# An antibody Fv against a YkgJ family cysteine cluster protein

## The starting design

The starting design was an Fv modeled against a YkgJ family cysteine cluster protein from a Candidatus Pacearchaeota archaeon.

Target sequence: MVKKTCKGCGAKCCRYIATEIDKPESKKDYQDIVWYLLHENVWIFIEEGKWYIQFNTDCKKLDENSKCSIYEKRPKICRDLDIESCERYGDGEAYDFLFKEPEEFIDYLKKKGKDTENLEIK

Starting design: VH: EVQLQQSGPELVKPGASVKMSCKASGYKFTHYAIHWVKQKPGQGLEWIGYIDPFWDTTKYNEKFKGKATLTSDKSSSTAYMELSSLASEDSAVYYCARWSRNQESRYWGQGTLVTVSA VL: NIMMTQSPSSLAVSAGEKVTMSCKSSQSLLNENVDITLLAWYQQKPGQSPKLLIYWDHQRASGVPDRFTGSGSGTDFTLTISSVQAEDLAVYYCHQKISGNTFGGGTKLEIK

Structure prediction before any mutation:
Amino acid sequence: MVKKTCKGCGAKCCRYIATEIDKPESKKDYQDIVWYLLHENVWIFIEEGKWYIQFNTDCKKLDENSKCSIYEKRPKICRDLDIESCERYGDGEAYDFLFKEPEEFIDYLKKKGKDTENLEIK
Amino acid sequence: EVQLQQSGPELVKPGASVKMSCKASGYKFTHYAIHWVKQKPGQGLEWIGYIDPFWDTTKYNEKFKGKATLTSDKSSSTAYMELSSLASEDSAVYYCARWSRNQESRYWGQGTLVTVSA
Amino acid sequence: NIMMTQSPSSLAVSAGEKVTMSCKSSQSLLNENVDITLLAWYQQKPGQSPKLLIYWDHQRASGVPDRFTGSGSGTDFTLTISSVQAEDLAVYYCHQKISGNTFGGGTKLEIK
């Protein structure tokens, strides 16, 4: 099996960060998710039952050729990245569920039988 | 408000190529992939592939690899499909549509008719 | 590769009658991690683009009359039109996107 490299992928792993958040369960949690999704380059996703917030922002060490200028000295989290995780792209197939807009999260809540009346954006 | 406006009909000769457009408006173009669908006269719908303008990546139905090429221009909010080496079986209406894996888009273009005739 | 089989291929009914049509998939369309089934129904009237009717197997899209109902689970899905109107003359397609994208062959509905 030929391992993928970071060459040719445009350094997608250096163009976002993501961290786990608590699963939203309260009305306040839903309002917070809506608030996050009102911001540019902020996504929410679900993967294997866990919830995450994603910020689409470039690493300061990314050079004009889409290469890491500190590659050999990069932090442990960057060195631990699985090459296959660089492929977070497409129409959402890399996620179990992906929210980019408040309306998408509201639709999800409706499917789950939650009251969304005071979350609607008009 | 969300609209996908496709380019007009094309009459082309066998062996030629054609490039059609799908101009998006009413939403942030980079937020959703643009999918392409083929429909031959009197027949069903066949998925061709998509382009994701956020990451500038494509995915194709294996049947259409080498036939279709998908591109986009973020500055004009326009997706393109080029069909190469046209033959009579490529005569169809081609739709663009906005959808994602977990969310259903309600927006389809009006279709571009391609007729391949000697 | 997921196959989608629709039946019947065509049917004709009188206005006001109830119609059911079937869509069967070769694999489950359920994403178990989020408990959502990635099955949609589209309506295509003559000379028009497809229009979304139902998504997530049961969820009616905005603006779709409540006479249209999606049902089923797993691999067996049904679209029901409770009282067919003349304007419902169309071909109806199911569509899966759990793995790739596949449309069913369509069910053509005619009004007598």

All structures and binding effects here were computed, not measured. HC and LC mark the antibody's heavy and light chains, each numbered sequentially.

HC F54 and W55 rested against target W43, while HC K28 and H31 reached target E40 and E101. CDR-H3 hydrogen-bonded to the backbone around target F97. The LC loops lay across target D96, F97 and the helix carrying Y108 and K111.

## CDR-H2 and CDR-L1

The first candidate combined HC F54Y and LC L38F, and predicted binding improved. HC Y54 kept the ring against target W43 and N56 and added hydrogen bonds to N41 and N56. LC F38 reached target F97, which the leucine had not steadily touched. Either could explain the gain, and both were carried forward.

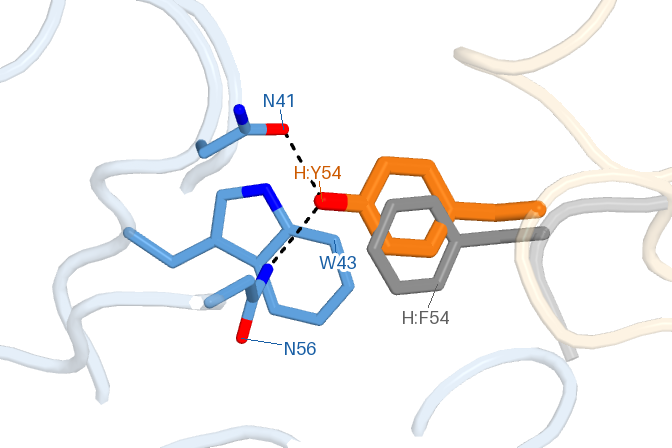
HC F54Y beside target N41, W43 and N56, with the old side chain gray, the new one orange and the target's residues blue. These views use one predicted model apiece and draw its polar contacts as dashes; the discussion ignores those that don't recur across predictions.

The read on LC N33A with LC I36Y was a large loss of predicted affinity. Alanine gave up the hydrogen bond to target D96. The tyrosine gained contact with target K112 and bonded to the Y108 backbone, but this apparently did not compensate, and its bulk may itself have been costly.

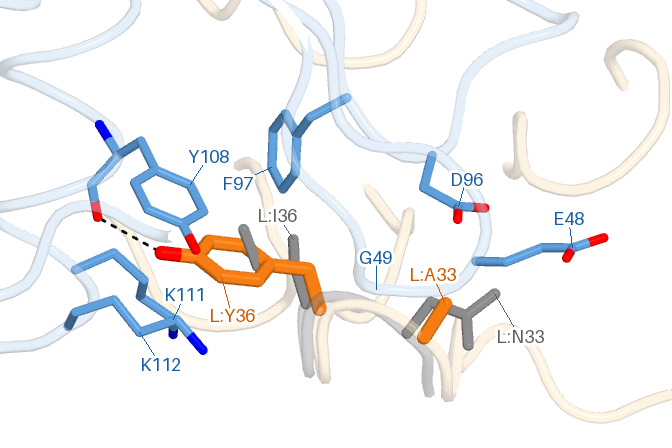
LC N33A and I36Y with target E48, D96, F97 and Y108.

## CDR-H3 and CDR-L2

When HC R101F and LC Q59M were modeled, the complex was stabilized. HC 101 traded a hydrogen bond to the target G92 backbone for nonpolar contact with Y95 and L98. LC M59 lay along target K110 and K111, where glutamine had only grazed K111. Both plausibly buried more hydrocarbon surface, and this candidate became the best design so far.

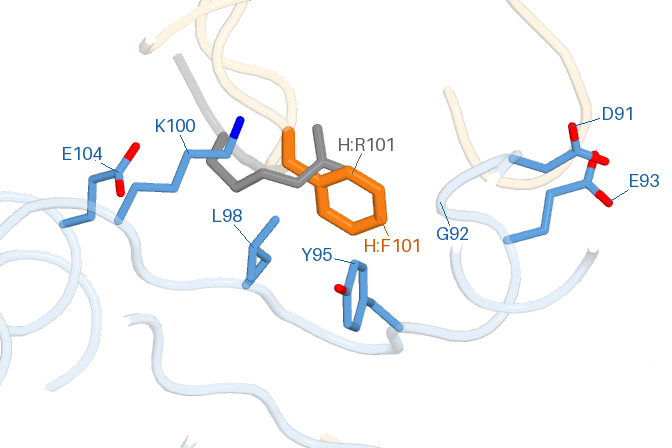
HC R101F with target G92, Y95 and L98.

For predicted binding, HC N102S with HC Q103F was neutral. Serine preserved the asparagine's contact with target F97 and its hydrogen bond to the L98 backbone. HC F103 newly touched target F97 and E104 without evident benefit.

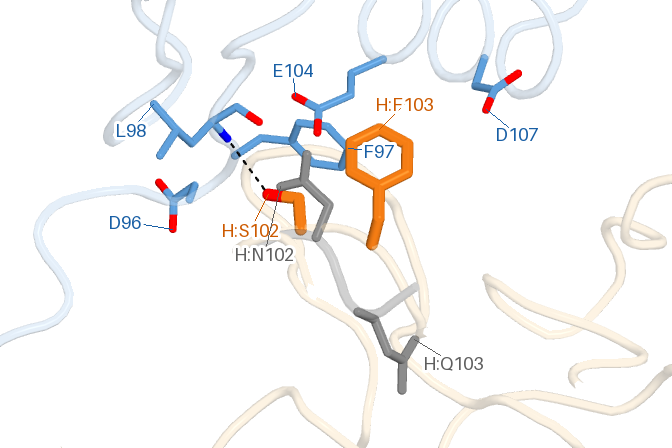
HC N102S and Q103F with target F97, L98 and E104.

## The target's W43 patch and helix

With HC H31N and HC Y54E, much predicted affinity was lost relative to the best design so far. HC N31 no longer bonded to target E40. HC E54 lost the hydrogen bonds to target N41 and N56 and hardly reached W43, suggesting that a carboxylate was a poor substitute for a ring there.

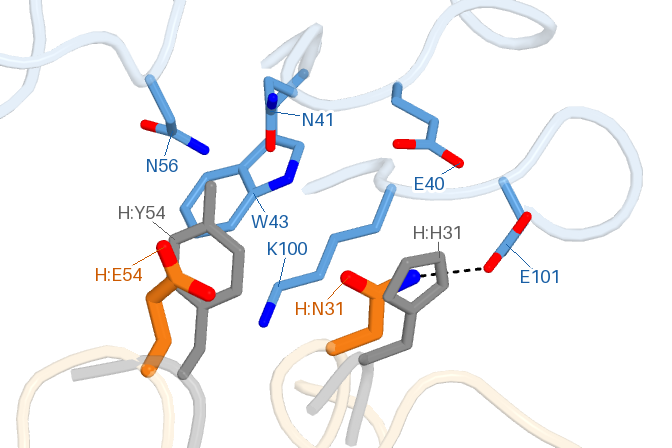
HC H31N and Y54E with target E40, N41, W43 and N56.

Next came HC Q103F with LC H58D, and predicted binding held. The phenylalanine met target F97, E104 and D107. LC D58 replaced histidine's hydrogen bond to target K111 with a salt bridge, but LC D57 lost its own bridge to that lysine, so the exchange may have canceled out.

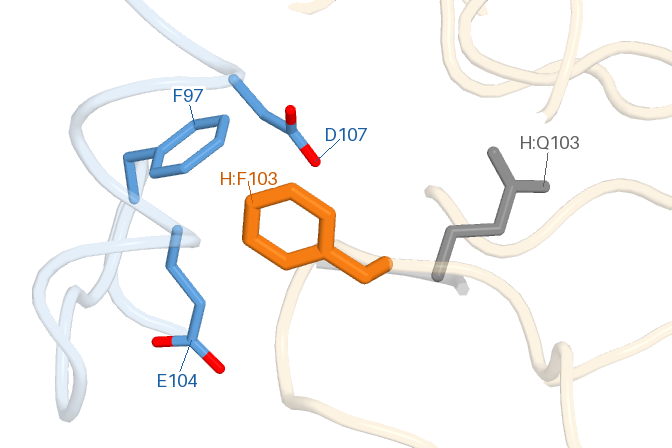
HC Q103F with target F97, E104 and D107.

HC Y54S with LC Y55N was predicted to lower affinity. Serine was too short to keep the tyrosine's contacts with target N41, W43 and N56, and the framework asparagine lost the hydrogen bond to target D107. A new salt bridge from HC D52 to target K100 apparently did not make up the difference.

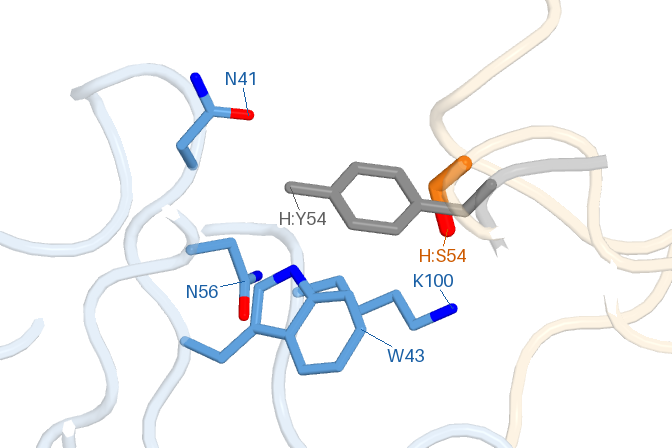
HC Y54S with target N41, W43, N56 and K100.

Modeling HC Y32D with LC I36L destabilized the complex. The aspartate put negative charge near target E104, which the tyrosine had only brushed, so repulsion was a likely contributor. Leucine kept isoleucine's contacts with target F97, Y108 and K111 but lost K112.

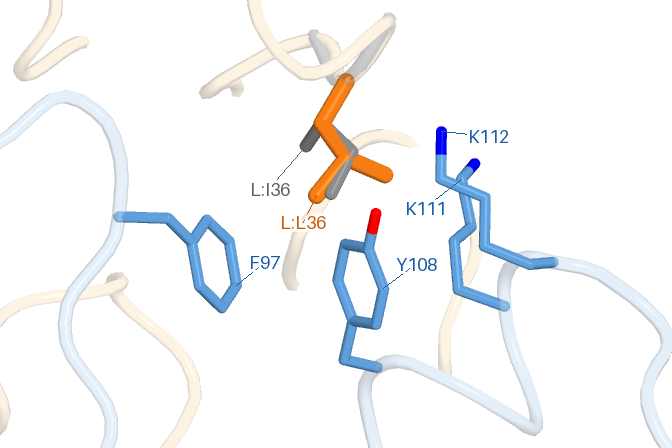
LC I36L with target F97, Y108, K111 and K112.

## Around target D96 and F97

HC N102F with LC D35Q was strongly detrimental to predicted binding. The ring reached target F99, E104 and Y108 but could not keep the hydrogen bond to the L98 backbone, and HC R106 lost its salt bridge to target D107. LC 35 stayed marginal to the interface, making HC F102 the likelier cause.

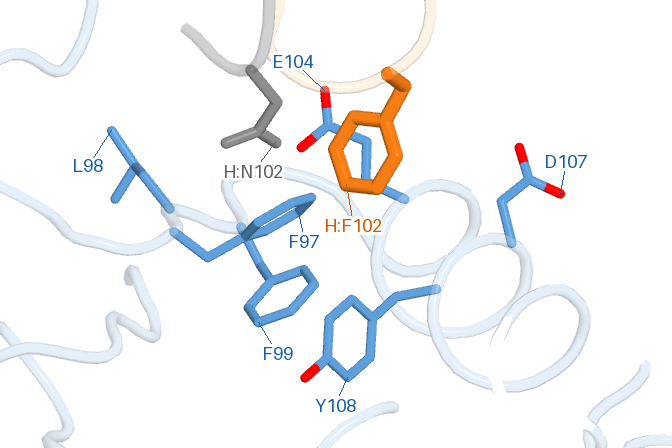
HC N102F with target F97, L98, F99 and Y108, with the old binder laid onto the new pose.

As a result of HC Y50R and LC N33L, predicted affinity fell. HC 50 had no steady target contact before or after. Leucine still touched target E48 and D96 but, like alanine earlier, could not hydrogen-bond to D96, which suggested that the polar amide mattered.

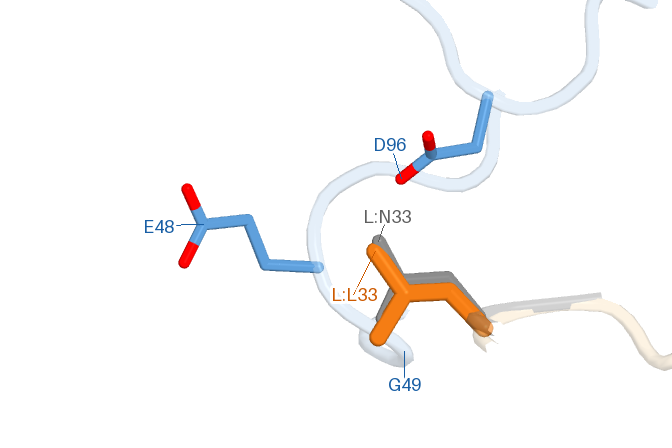
LC N33L with target E48, G49 and D96.

## CDR-H1, CDR-H2 and CDR-L2

Another candidate paired HC H31Y with HC Y54F, and predicted binding was about unchanged. HC Y31 kept the backbone bond to target K100 and leaned on E101, though histidine's side-chain hydrogen bonds were gone. HC F54 lost its hydrogen bonds but still covered target W43 and N56, implying that the ring mattered more than the hydroxyl.

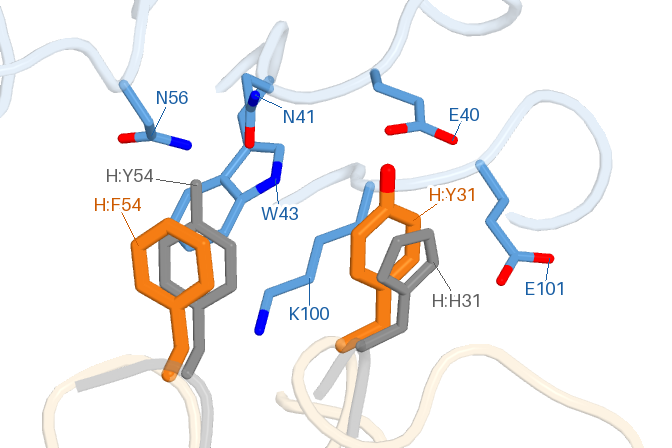
HC H31Y and Y54F with target E40, W43, N56 and E101.

HC D56G with LC H58D made no real difference to predicted affinity. Neither residue at HC 56 steadily touched the target. Once again, LC D58 formed a salt bridge with target K111 while LC D57 lost one.

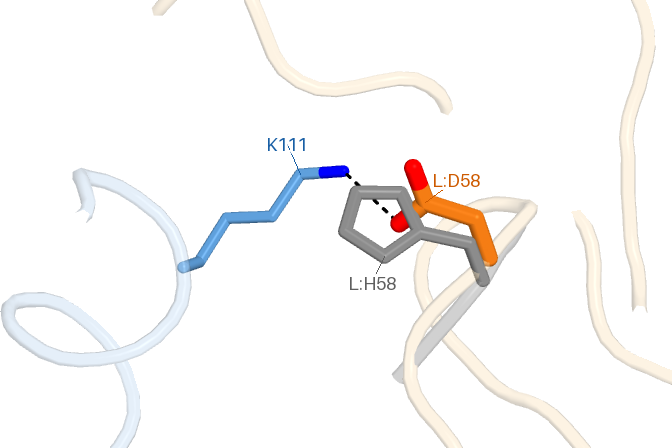
LC H58D with target K111.

## The central loops and their flanks

When HC F101M and LC F38Y were modeled, the complex became less stable. Methionine retained target Y95 but lost L98, and LC Y38 traded contact with target F97 for a hydrogen bond to the D96 backbone. Both mutations gave up nonpolar contact, a plausible reason for the decline.

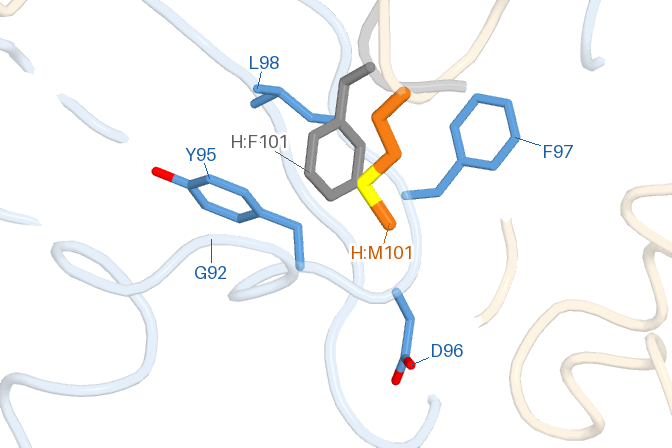
HC F101M with target Y95, F97 and L98.

For predicted binding, LC V34Y with LC F38M was highly detrimental. The tyrosine touched the same target residues as valine, so its own contacts did not explain the drop. LC M38 lost target F97, and nearby LC N31 let go of target D96, perhaps because the loop shifted.

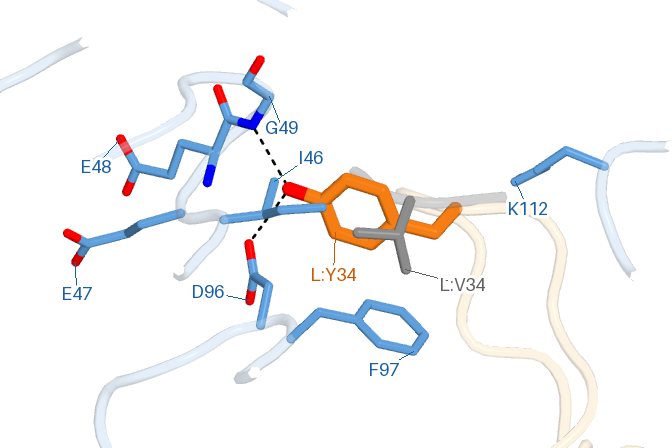
LC V34Y with target I46, D96, F97 and K112.

HC Y32E with LC D35L reduced predicted affinity. LC 35 remained at the fringe, while HC E32 brought like charge near target E104. As with aspartate there, HC K28 and H31 lost contacts with target E40, consistent with repulsion unsettling CDR-H1.

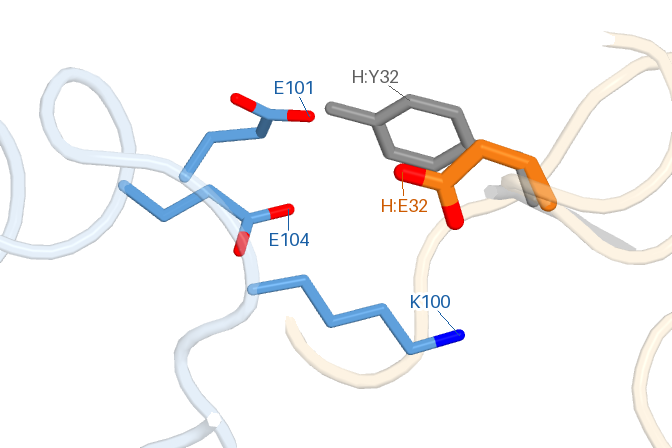
HC Y32E with target K100, E101 and E104.

With HC N102R and HC R106S, predicted binding worsened sharply. HC R102 bonded to the backbone of target Y95 and D96 instead of L98, and serine removed the salt bridge to target D107. Several LC contacts also disappeared, suggesting a disturbance beyond CDR-H3.

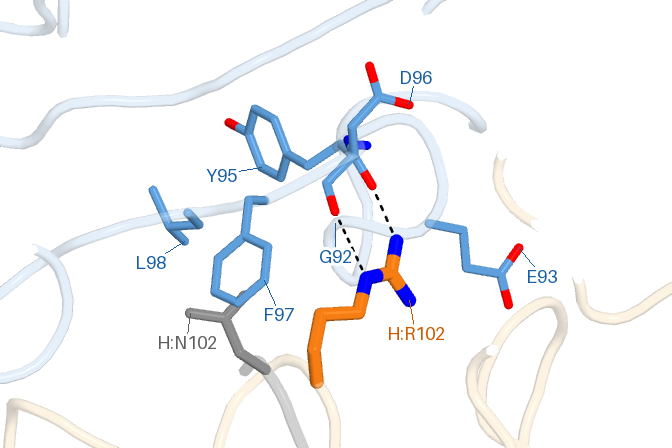
HC N102R with target Y95, D96, F97 and L98.

## The whole interface

The best design overall was the third candidate, carrying HC F54Y, HC R101F, LC L38F and LC Q59M. It was predicted to bind far better than the starting design, with a confidently modeled interface.

Final design: VH: EVQLQQSGPELVKPGASVKMSCKASGYKFTHYAIHWVKQKPGQGLEWIGYIDPYWDTTKYNEKFKGKATLTSDKSSSTAYMELSSLASEDSAVYYCARWSFNQESRYWGQGTLVTVSA VL: NIMMTQSPSSLAVSAGEKVTMSCKSSQSLLNENVDITFLAWYQQKPGQSPKLLIYWDHMRASGVPDRFTGSGSGTDFTLTISSVQAEDLAVYYCHQKISGNTFGGGTKLEIK

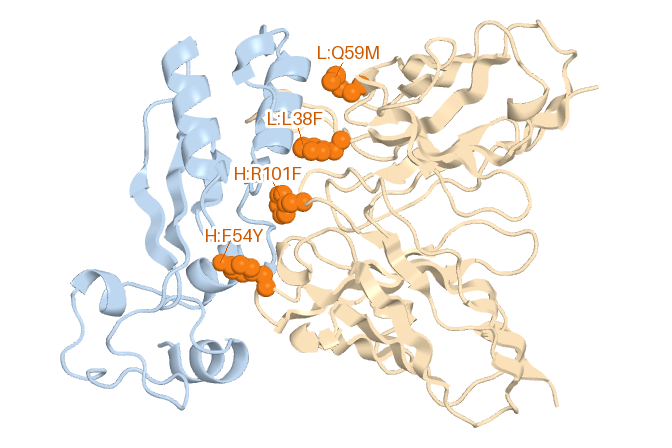
The final complex, with the target pale blue, the binder pale orange and side chains that differ from the start as orange spheres.

## What the target wants from a binder

Because mutations came in pairs, preferences at single positions remain inferences. The predictions favored an aromatic ring at HC 54 against target W43, and phenylalanine at HC 101 and LC 38 against target Y95, L98 and F97. Compact nonpolar residues at LC 34 and 36 and methionine at LC 59 completed the nonpolar contact.

They also favored specific polar partners: asparagine at LC 33 for target D96, a small hydrogen-bonding residue at HC 102 for the target L98 backbone, and HC R106 and LC Y55 for target D107. HC 56, HC 103 and LC 58 appeared to tolerate change.

The predictions argued against acids at HC 32, bulky residues at HC 102 and loss of the ring at HC 54. Extra contacts did not seem to pay when they displaced an existing hydrogen bond or salt bridge.